The site on this target is a greasy patch with charged edges. Two exposed strands offer backbone groups that need hydrogen-bonding partners, oily side chains from the strands and a nearby helix need covering, and acids and arginines around them penalize the wrong charge. A binder has to satisfy all three demands at once.

The target is arsenate reductase from an Acidobacteriota bacterium, and the binder is a 64-residue miniprotein. Every structure and every outcome here is a computed estimate, and only experiments could confirm it.

Target sequence: MLREKGAEFEEVDLNRGLSVEELDRLIGKRDYKLFLNSRNELYRERHMGEHPPSREEALRLMSENPNLIKRPILVKGREIVLGFDETAMTGLV
Starting binder: SLIVIDNLYGVIPLSETRTLSIFKFFDENNDRDMYMGAIFNRETGEIRLVFAPTLDELFEKVRQ

The binder's first strand, residues 2 to 6, pairs with target strands 9 to 13 and 73 to 76. Its strands 3 to 5 cover target Phe9, Phe84 and Met89. The starting binder is the first baseline, and a change replaces it only when the prediction improves.

### Step 1: positions 2, 27 and 51

Problem. Determine whether binding rises after Leu2 to Gln, Asp27 to Tyr and Phe51 to Leu, made together.

Solution. No, it is predicted to fall, and by a wide margin; the baseline stays. In the baseline, Leu2 pairs through its backbone with target Glu8 and Glu10 and covers Phe9, Leu74 and Leu92. Asp27 touches Phe84, and Phe51 lies on Phe84, Glu86 and Met89. The variant has no dependable modelled placement, so its new contacts cannot be read. Polar Gln in an oily pocket is a plausible culprit, but the three changes are not separated.

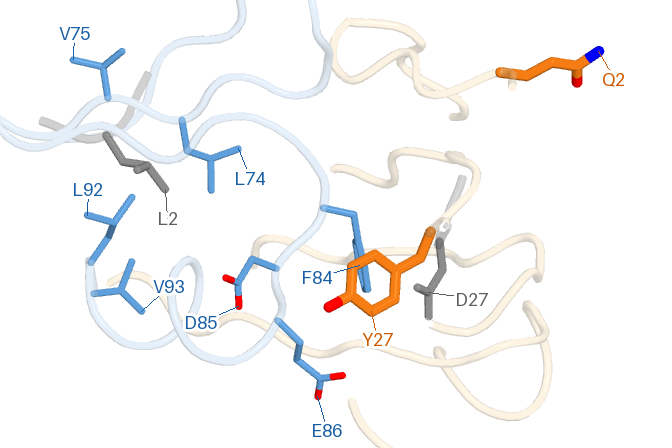
Leu2 to Gln and Asp27 to Tyr laid onto the earlier design's pose, with the old side chains gray, the new ones orange and target residues including Leu74, Phe84 and Leu92 blue. Each close-up shows one of several predicted models, with close polar atoms joined by dashes; the discussion ignores those that don't recur across predictions.

### Step 2: position 6

Problem. Which direction does binding move with Asp6 to Tyr?

Solution. Downward, by prediction, so the baseline stays. Asp6 ends the first strand, where its backbone pairs with target Val12 and Leu14 and its acid forms a salt bridge with Arg71. Tyr6 instead reaches Val12, Leu14, Leu18, Leu26 and Ile73, and its backbone pairs with Ile73. The whole pose shifts, and Leu2 loses its backbone bonds to Glu8 and Glu10. Probably the bulky ring fits only by displacing the strand.

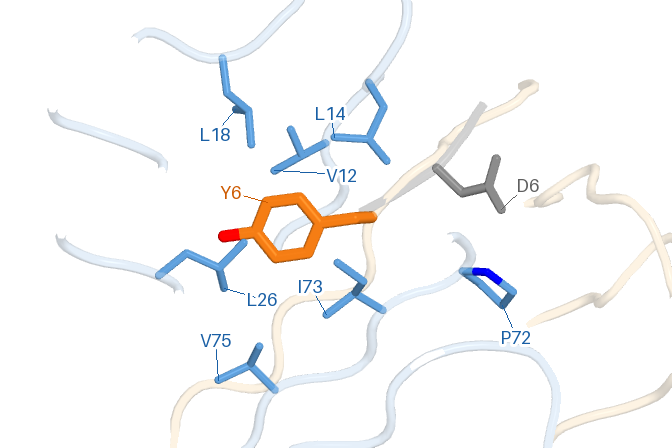
Asp6 to Tyr beside target Val12, Leu14, Leu26 and Ile73.

### Step 3: position 47

Problem. Could Ile47 to His give the binder a tighter hold on the target?

Solution. No, the predicted hold stays similar, and the baseline is kept. Ile47, on strand 5, covers target Phe9 and Val93; His47 keeps only Val93. Elsewhere, Leu2 loses its backbone bond to Glu8 while Glu28 gains a salt bridge with Arg39. These gains and losses may offset one another.

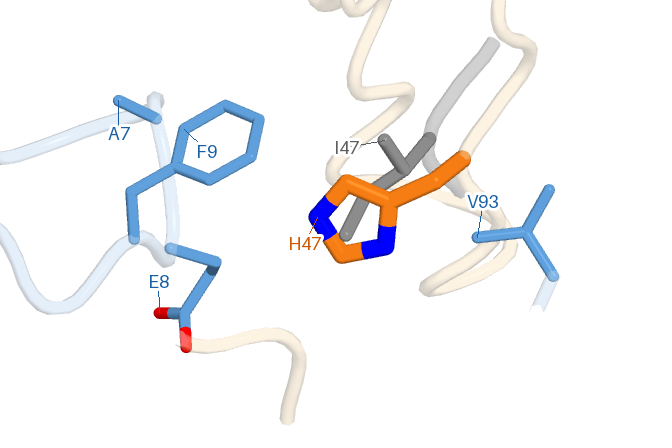
Ile47 to His near target Phe9 and Val93.

### Step 4: position 5

Problem. Tell me what Ile5 to Asn does to affinity for the target.

Solution. It lowers it sharply, according to the prediction, and the baseline stays. Ile5 sits mid-strand, its side chain against target Val12, Leu26 and Ile73 and its backbone paired with Ile73. With Asn5 the model finds no reliable placement. The likely reason is that a polar amide is poorly suited to a pocket lined with oily side chains.

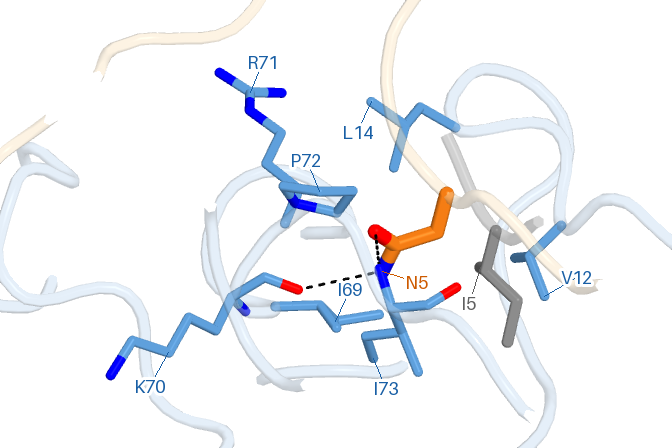
Ile5 to Asn beside target Val12, Leu14 and Ile73.

### Step 5: position 51

Problem. Were the binder to carry Phe51 to Ile, how would it fare against the target relative to the baseline?

Solution. Likely better than the baseline, so Ile51 is carried forward. On strand 5, Ile51 touches the same target residues as Phe51 did: Phe84, Glu86 and Met89. Further away, Asn7 gains a hydrogen bond to Arg71 and the backbone of Leu8 gains one to Asp13, while Asp6 loses its salt bridge with Arg71. The contacts do not show which of these matters.

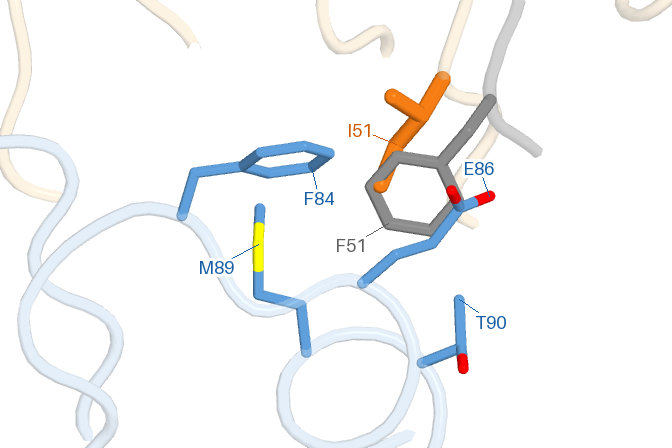
Phe51 to Ile against target Phe84, Glu86 and Met89.

### Step 6: position 2

Problem. Can you tell me whether binding to the target gets better or worse with Leu2 to Glu?

Solution. Worse, most likely, and by a wide margin; the baseline stays. Leu2 pairs through its backbone with target Glu8 and Glu10 and rests on Phe9. The Glu2 variant has no trustworthy modelled pose. An acid here would trade oily contact for negative charge close to two target glutamates, which probably explains the loss.

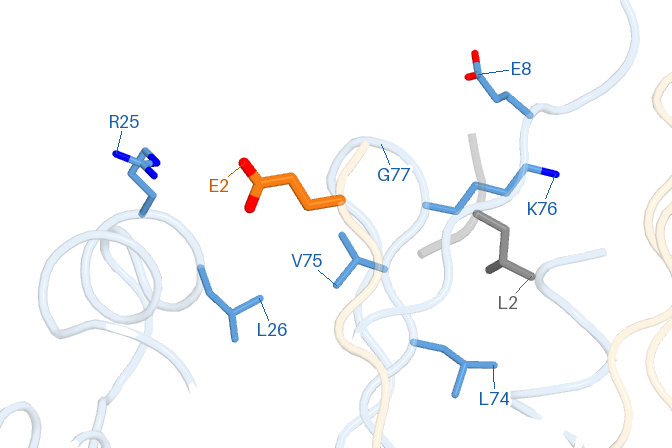
Leu2 to Glu laid onto the earlier design's pose, near target Glu8, Leu74 and Val75.

### Step 7: position 36

Problem. Determine whether binding rises after Met36 to Leu.

Solution. Yes, it is predicted to rise, and Leu36 joins the baseline. Met36, on strand 4, touches target Met89, and Leu36 does the same. The one listed difference is a loss, the hydrogen bond from Asn7 to Arg71. The contacts therefore do not explain the gain; they show only that one oily side chain can stand in for another here.

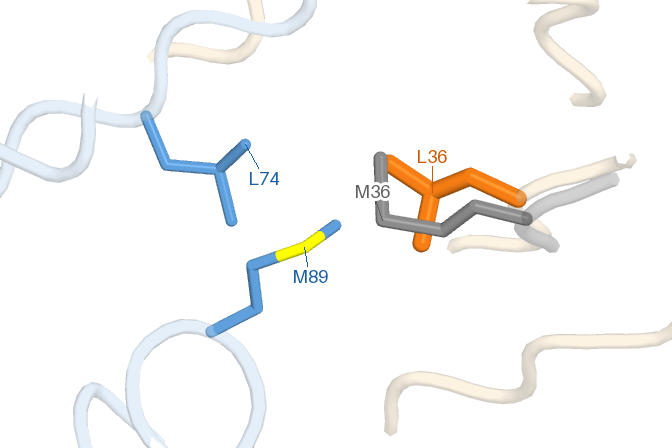
Met36 to Leu beside target Leu74 and Met89.

### Step 8: positions 5, 6 and 47

Problem. Which direction does binding move with Ile5 to Leu, Asp6 to Gln and Ile47 to Leu together?

Solution. Downward, and far, by prediction; the baseline stays. Leu5 keeps target Val12, Leu14 and Ile73 but loses Leu26. Gln6 still touches Arg71 and Pro72, yet its backbone pairs only with Val12, no longer with Leu14. Leu47 covers Phe9 and Val93 just as Ile47 did. The backbone of Leu8 also lets go of Asp13. Damage around the end of the first strand may be the cause, though no single change can be blamed.

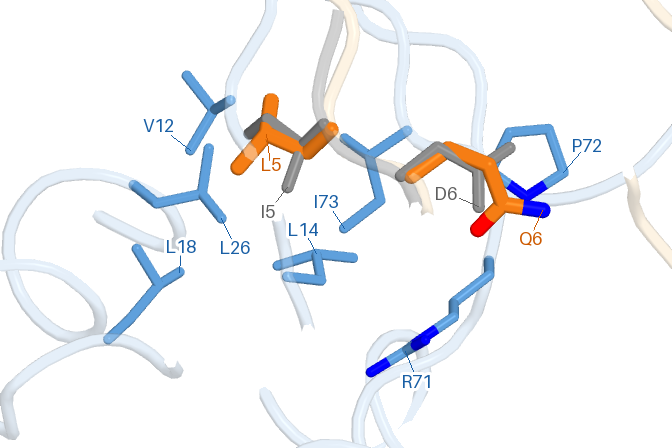
Ile5 to Leu and Asp6 to Gln near target Val12, Leu14, Leu26 and Arg71.

### Step 9: position 50

Problem. Could Val50 to Leu give the binder a tighter hold on the target?

Solution. No, the hold is predicted to stay similar, and the baseline is unchanged. Val50 is on strand 5 but has no steady contact with the target, and neither does Leu50. With nothing to touch, the extra bulk probably has little to offer.

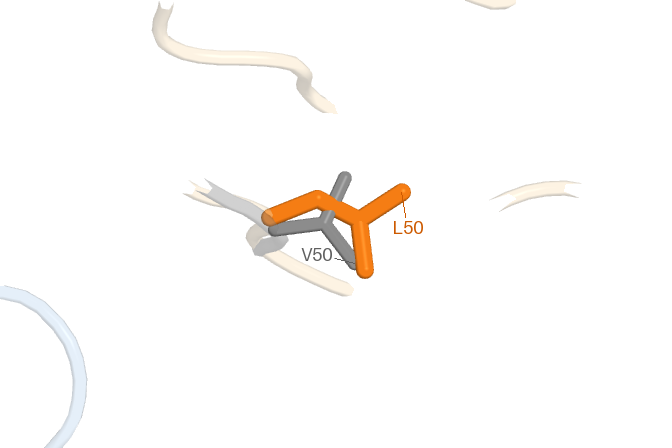
Val50 to Leu, with no target residue close enough to be drawn.

### Step 10: positions 6, 10 and 51

Problem. Tell me what Asp6 to Ser, Gly10 to Ala and Ile51 to Phe, made together, do to affinity for the target.

Solution. They raise it, by prediction, and all three are carried forward. Ser6 keeps the backbone pairing with target Val12 and Leu14 and the contact with Pro72, but gives up Arg71. Position 10 touches nothing before or after. Phe51, back again, meets the same Phe84, Glu86 and Met89 as Ile51. Ser1 now hydrogen-bonds to the backbone of Ala7, and Asn7 to Asn15. These new bonds may help, but the credit cannot be divided among the changes.

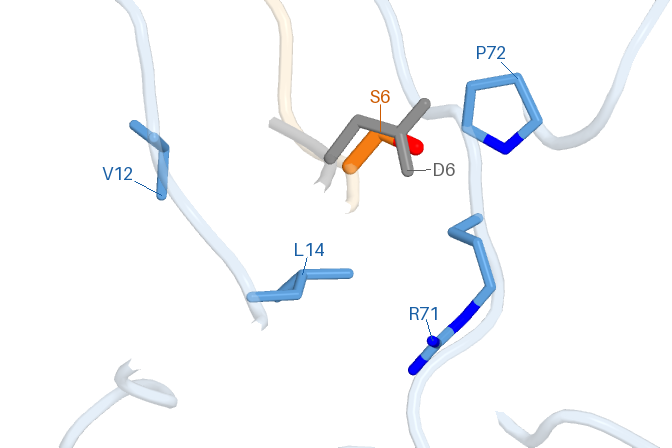
Asp6 to Ser beside target Val12, Leu14, Arg71 and Pro72.

### Step 11: positions 3, 47 and 54

Problem. Were the binder to carry Ile3 to Glu, Ile47 to Val and Thr54 to Asp, how would it fare relative to the baseline?

Solution. Likely on par, so the baseline stays. Residue 3 bonds through its backbone to target Val75, and Glu3 keeps that bond while bringing its negative charge close to Glu10. Val47 holds Phe9 but loses Val93. Position 54 has no steady contact either way. Keeping the backbone bond may be what makes Glu3 tolerable.

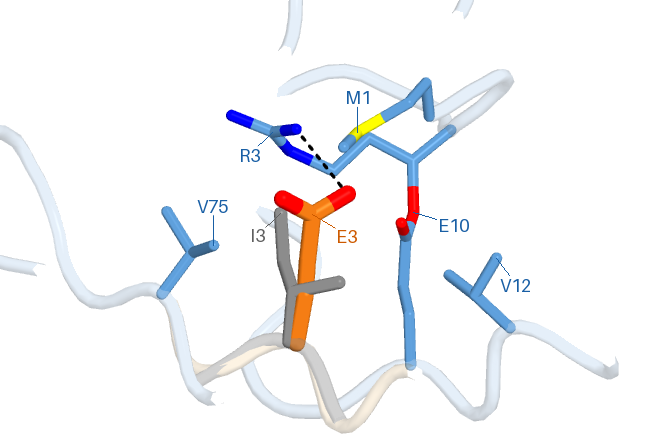
Ile3 to Glu near target Arg3, Glu10 and Val75.

### Step 12: positions 8, 28 and 36

Problem. Can you tell me whether binding gets better or worse with Leu8 to Ile, Glu28 to Ser and Leu36 to Asn together?

Solution. Worse, most likely, and by a wide margin; the baseline stays. Ile8 repeats what Leu8 did, with backbone bonds to target Asp13 and Asn15. Ser28 loses the contact with Arg39 that Glu28 made. Leu36 only grazes Leu74 and Met89, and Asn36 grazes Met89 alone. Losing the acid beside Arg39 and adding a polar group near Met89 could both hurt, but the trial does not separate them.

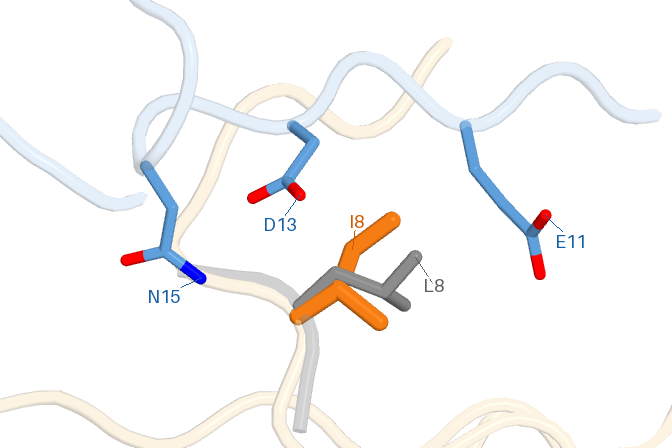
Leu8 to Ile near target Glu11, Asp13 and Asn15.

### Step 13: position 4

Problem. Determine whether binding rises after Val4 to Ile.

Solution. No, it is predicted to stay flat, and the baseline is kept. Val4, in the first strand, covers target Phe9 and Leu74 and pairs through its backbone with Glu10 and Val12. Ile4 does exactly the same. Leu2 loses Leu92 while Ile3 gains Glu10. The larger oily side chain apparently finds nothing new to cover.

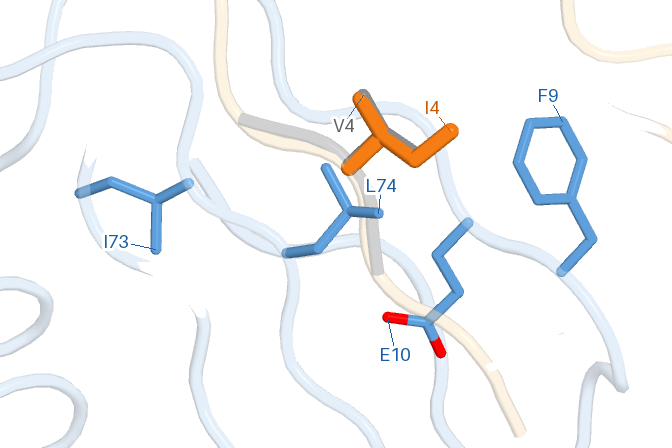
Val4 to Ile against target Phe9, Glu10 and Leu74.

### Step 14: position 28

Problem. Which direction does binding move with Glu28 to Asp?

Solution. Nowhere; it is predicted to stay flat, and the baseline remains. Glu28, in a loop, lies against target Arg39. Asp28 keeps that contact and adds a salt bridge. Both side chains are acids facing an arginine, which probably makes them near equivalents.

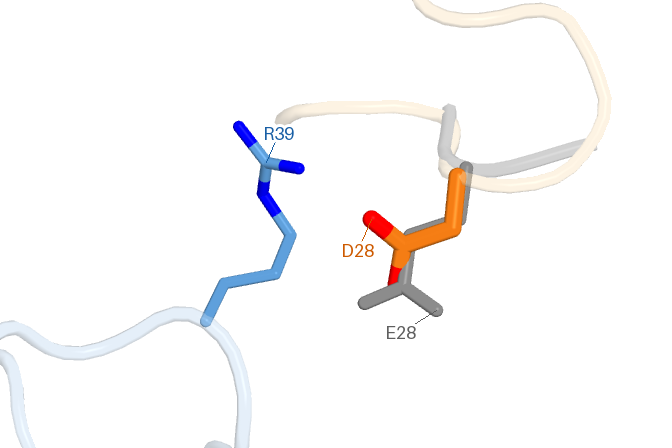
Glu28 to Asp beside target Arg39.

### Step 15: positions 1, 4 and 5

Problem. Could Ser1 to Tyr, Val4 to Phe and Ile5 to Leu together give the binder a tighter hold on the target?

Solution. No, the prediction is a far looser hold, and the baseline stays. On paper the new side chains do well: Tyr1 touches target Ala7 and Glu8 and hydrogen-bonds to Glu10, Phe4 adds Met89, and Leu5 keeps every contact of Ile5. Their neighbors pay, as Leu2 loses Phe9 and Leu92 and Asn7 loses its bond to Asn15. Two added rings may crowd the strand, though the trial cannot say which change matters.

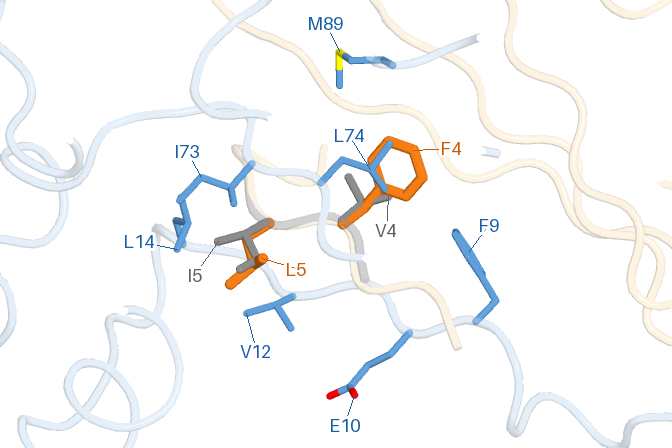
Val4 to Phe and Ile5 to Leu near target Phe9, Val12, Leu74 and Met89.

### Step 16: position 2

Problem. Tell me what Leu2 to Phe does to affinity for the target.

Solution. It leaves it unchanged, by prediction, and the baseline is kept. Phe2 holds the backbone pairing with target Glu8 and Glu10 and the cover on Phe9, Leu74 and Leu92, and it also reaches Lys76 and Val93. Against that, Ser1 loses its contacts with Ala7 and Glu8. The ring's extra reach is probably offset by this loss next door.

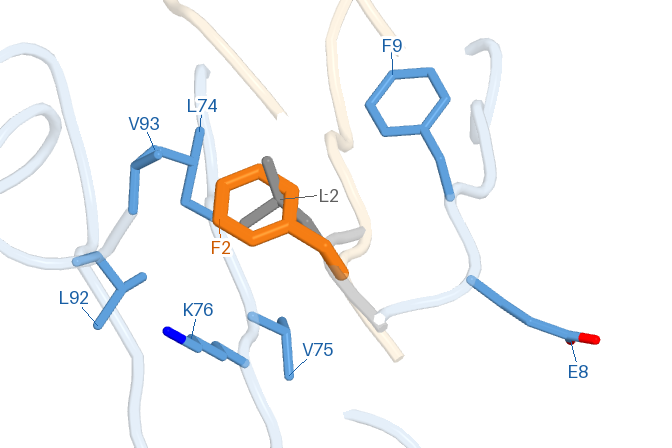
Leu2 to Phe against target Phe9, Leu74, Lys76 and Leu92.

### Step 17: position 3

Problem. Were the binder to carry Ile3 to Asp, how would it fare relative to the baseline?

Solution. Likely on par, so the baseline stays. Asp3 keeps the backbone bond to target Val75 and forms a salt bridge with the target's Arg3, but it also puts negative charge close to Glu10. The attraction and the repulsion may roughly cancel.

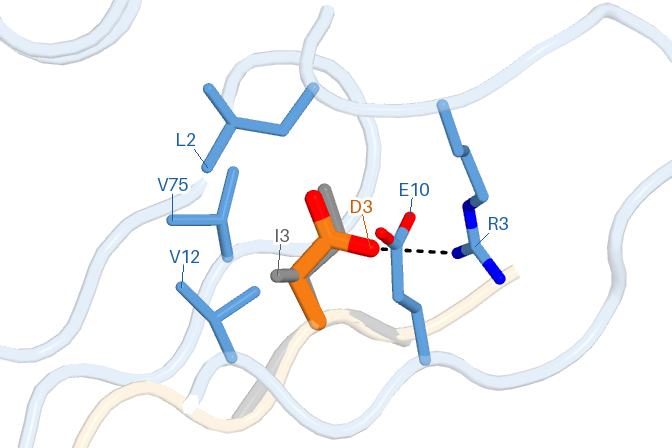
Ile3 to Asp near target Arg3, Glu10 and Val75.

### Step 18: position 47

Problem. Can you tell me whether binding gets better or worse with Ile47 to Val?

Solution. Most likely neither, and the baseline stands. Val47 still covers target Phe9 but no longer touches Val93, and Leu2 loses Leu92. The smaller side chain gives up some oily contact at the edge of the site, apparently at little cost.

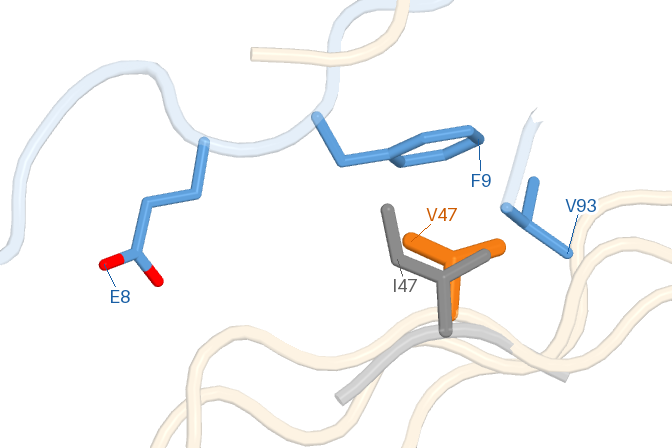
Ile47 to Val near target Glu8, Phe9 and Val93.

### The resulting design

The overall best is the baseline set in step 10. It differs from the starting binder by Asp6 to Ser, Gly10 to Ala and Met36 to Leu, with Phe51 restored, and it is predicted to bind far better than the start.

Final binder: SLIVISNLYAVIPLSETRTLSIFKFFDENNDRDMYLGAIFNRETGEIRLVFAPTLDELFEKVRQ

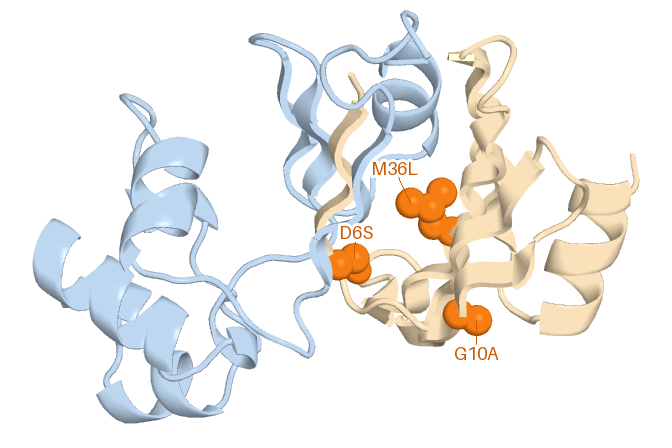
The whole final complex, target pale blue and binder pale orange, with the side chains that differ from the start as orange spheres.

### What this target wants from a binder

The predictions favor a first strand that keeps its backbone paired with both target strands. At position 2 they favor an oily side chain over Phe9 and Leu74: Leu and Phe do equally well, while Glu alone is far worse. Position 5 needs an oily side chain among Val12, Leu26 and Ile73. Asn fails there, and Leu appears only in combinations that fail, so Ile is the safer choice. Position 4 accepts Val or Ile; Phe is untested alone.

Position 3 tolerates an acid while its backbone holds Val75. At position 6, Tyr is unfavorable and Ser sits in the best design, which hints at a small side chain, though Ser was never tried alone.

Around the rim, position 28 suits an acid facing Arg39. Position 47 is forgiving, with Ile, Val and His predicted about equal. Position 51 works with Phe or Ile over Phe84 and Met89, and position 36 favors Leu over Met.

What to avoid is a polar or charged side chain in the pockets at positions 2 and 5, and, more tentatively, added bulk that pushes the first strand out of place.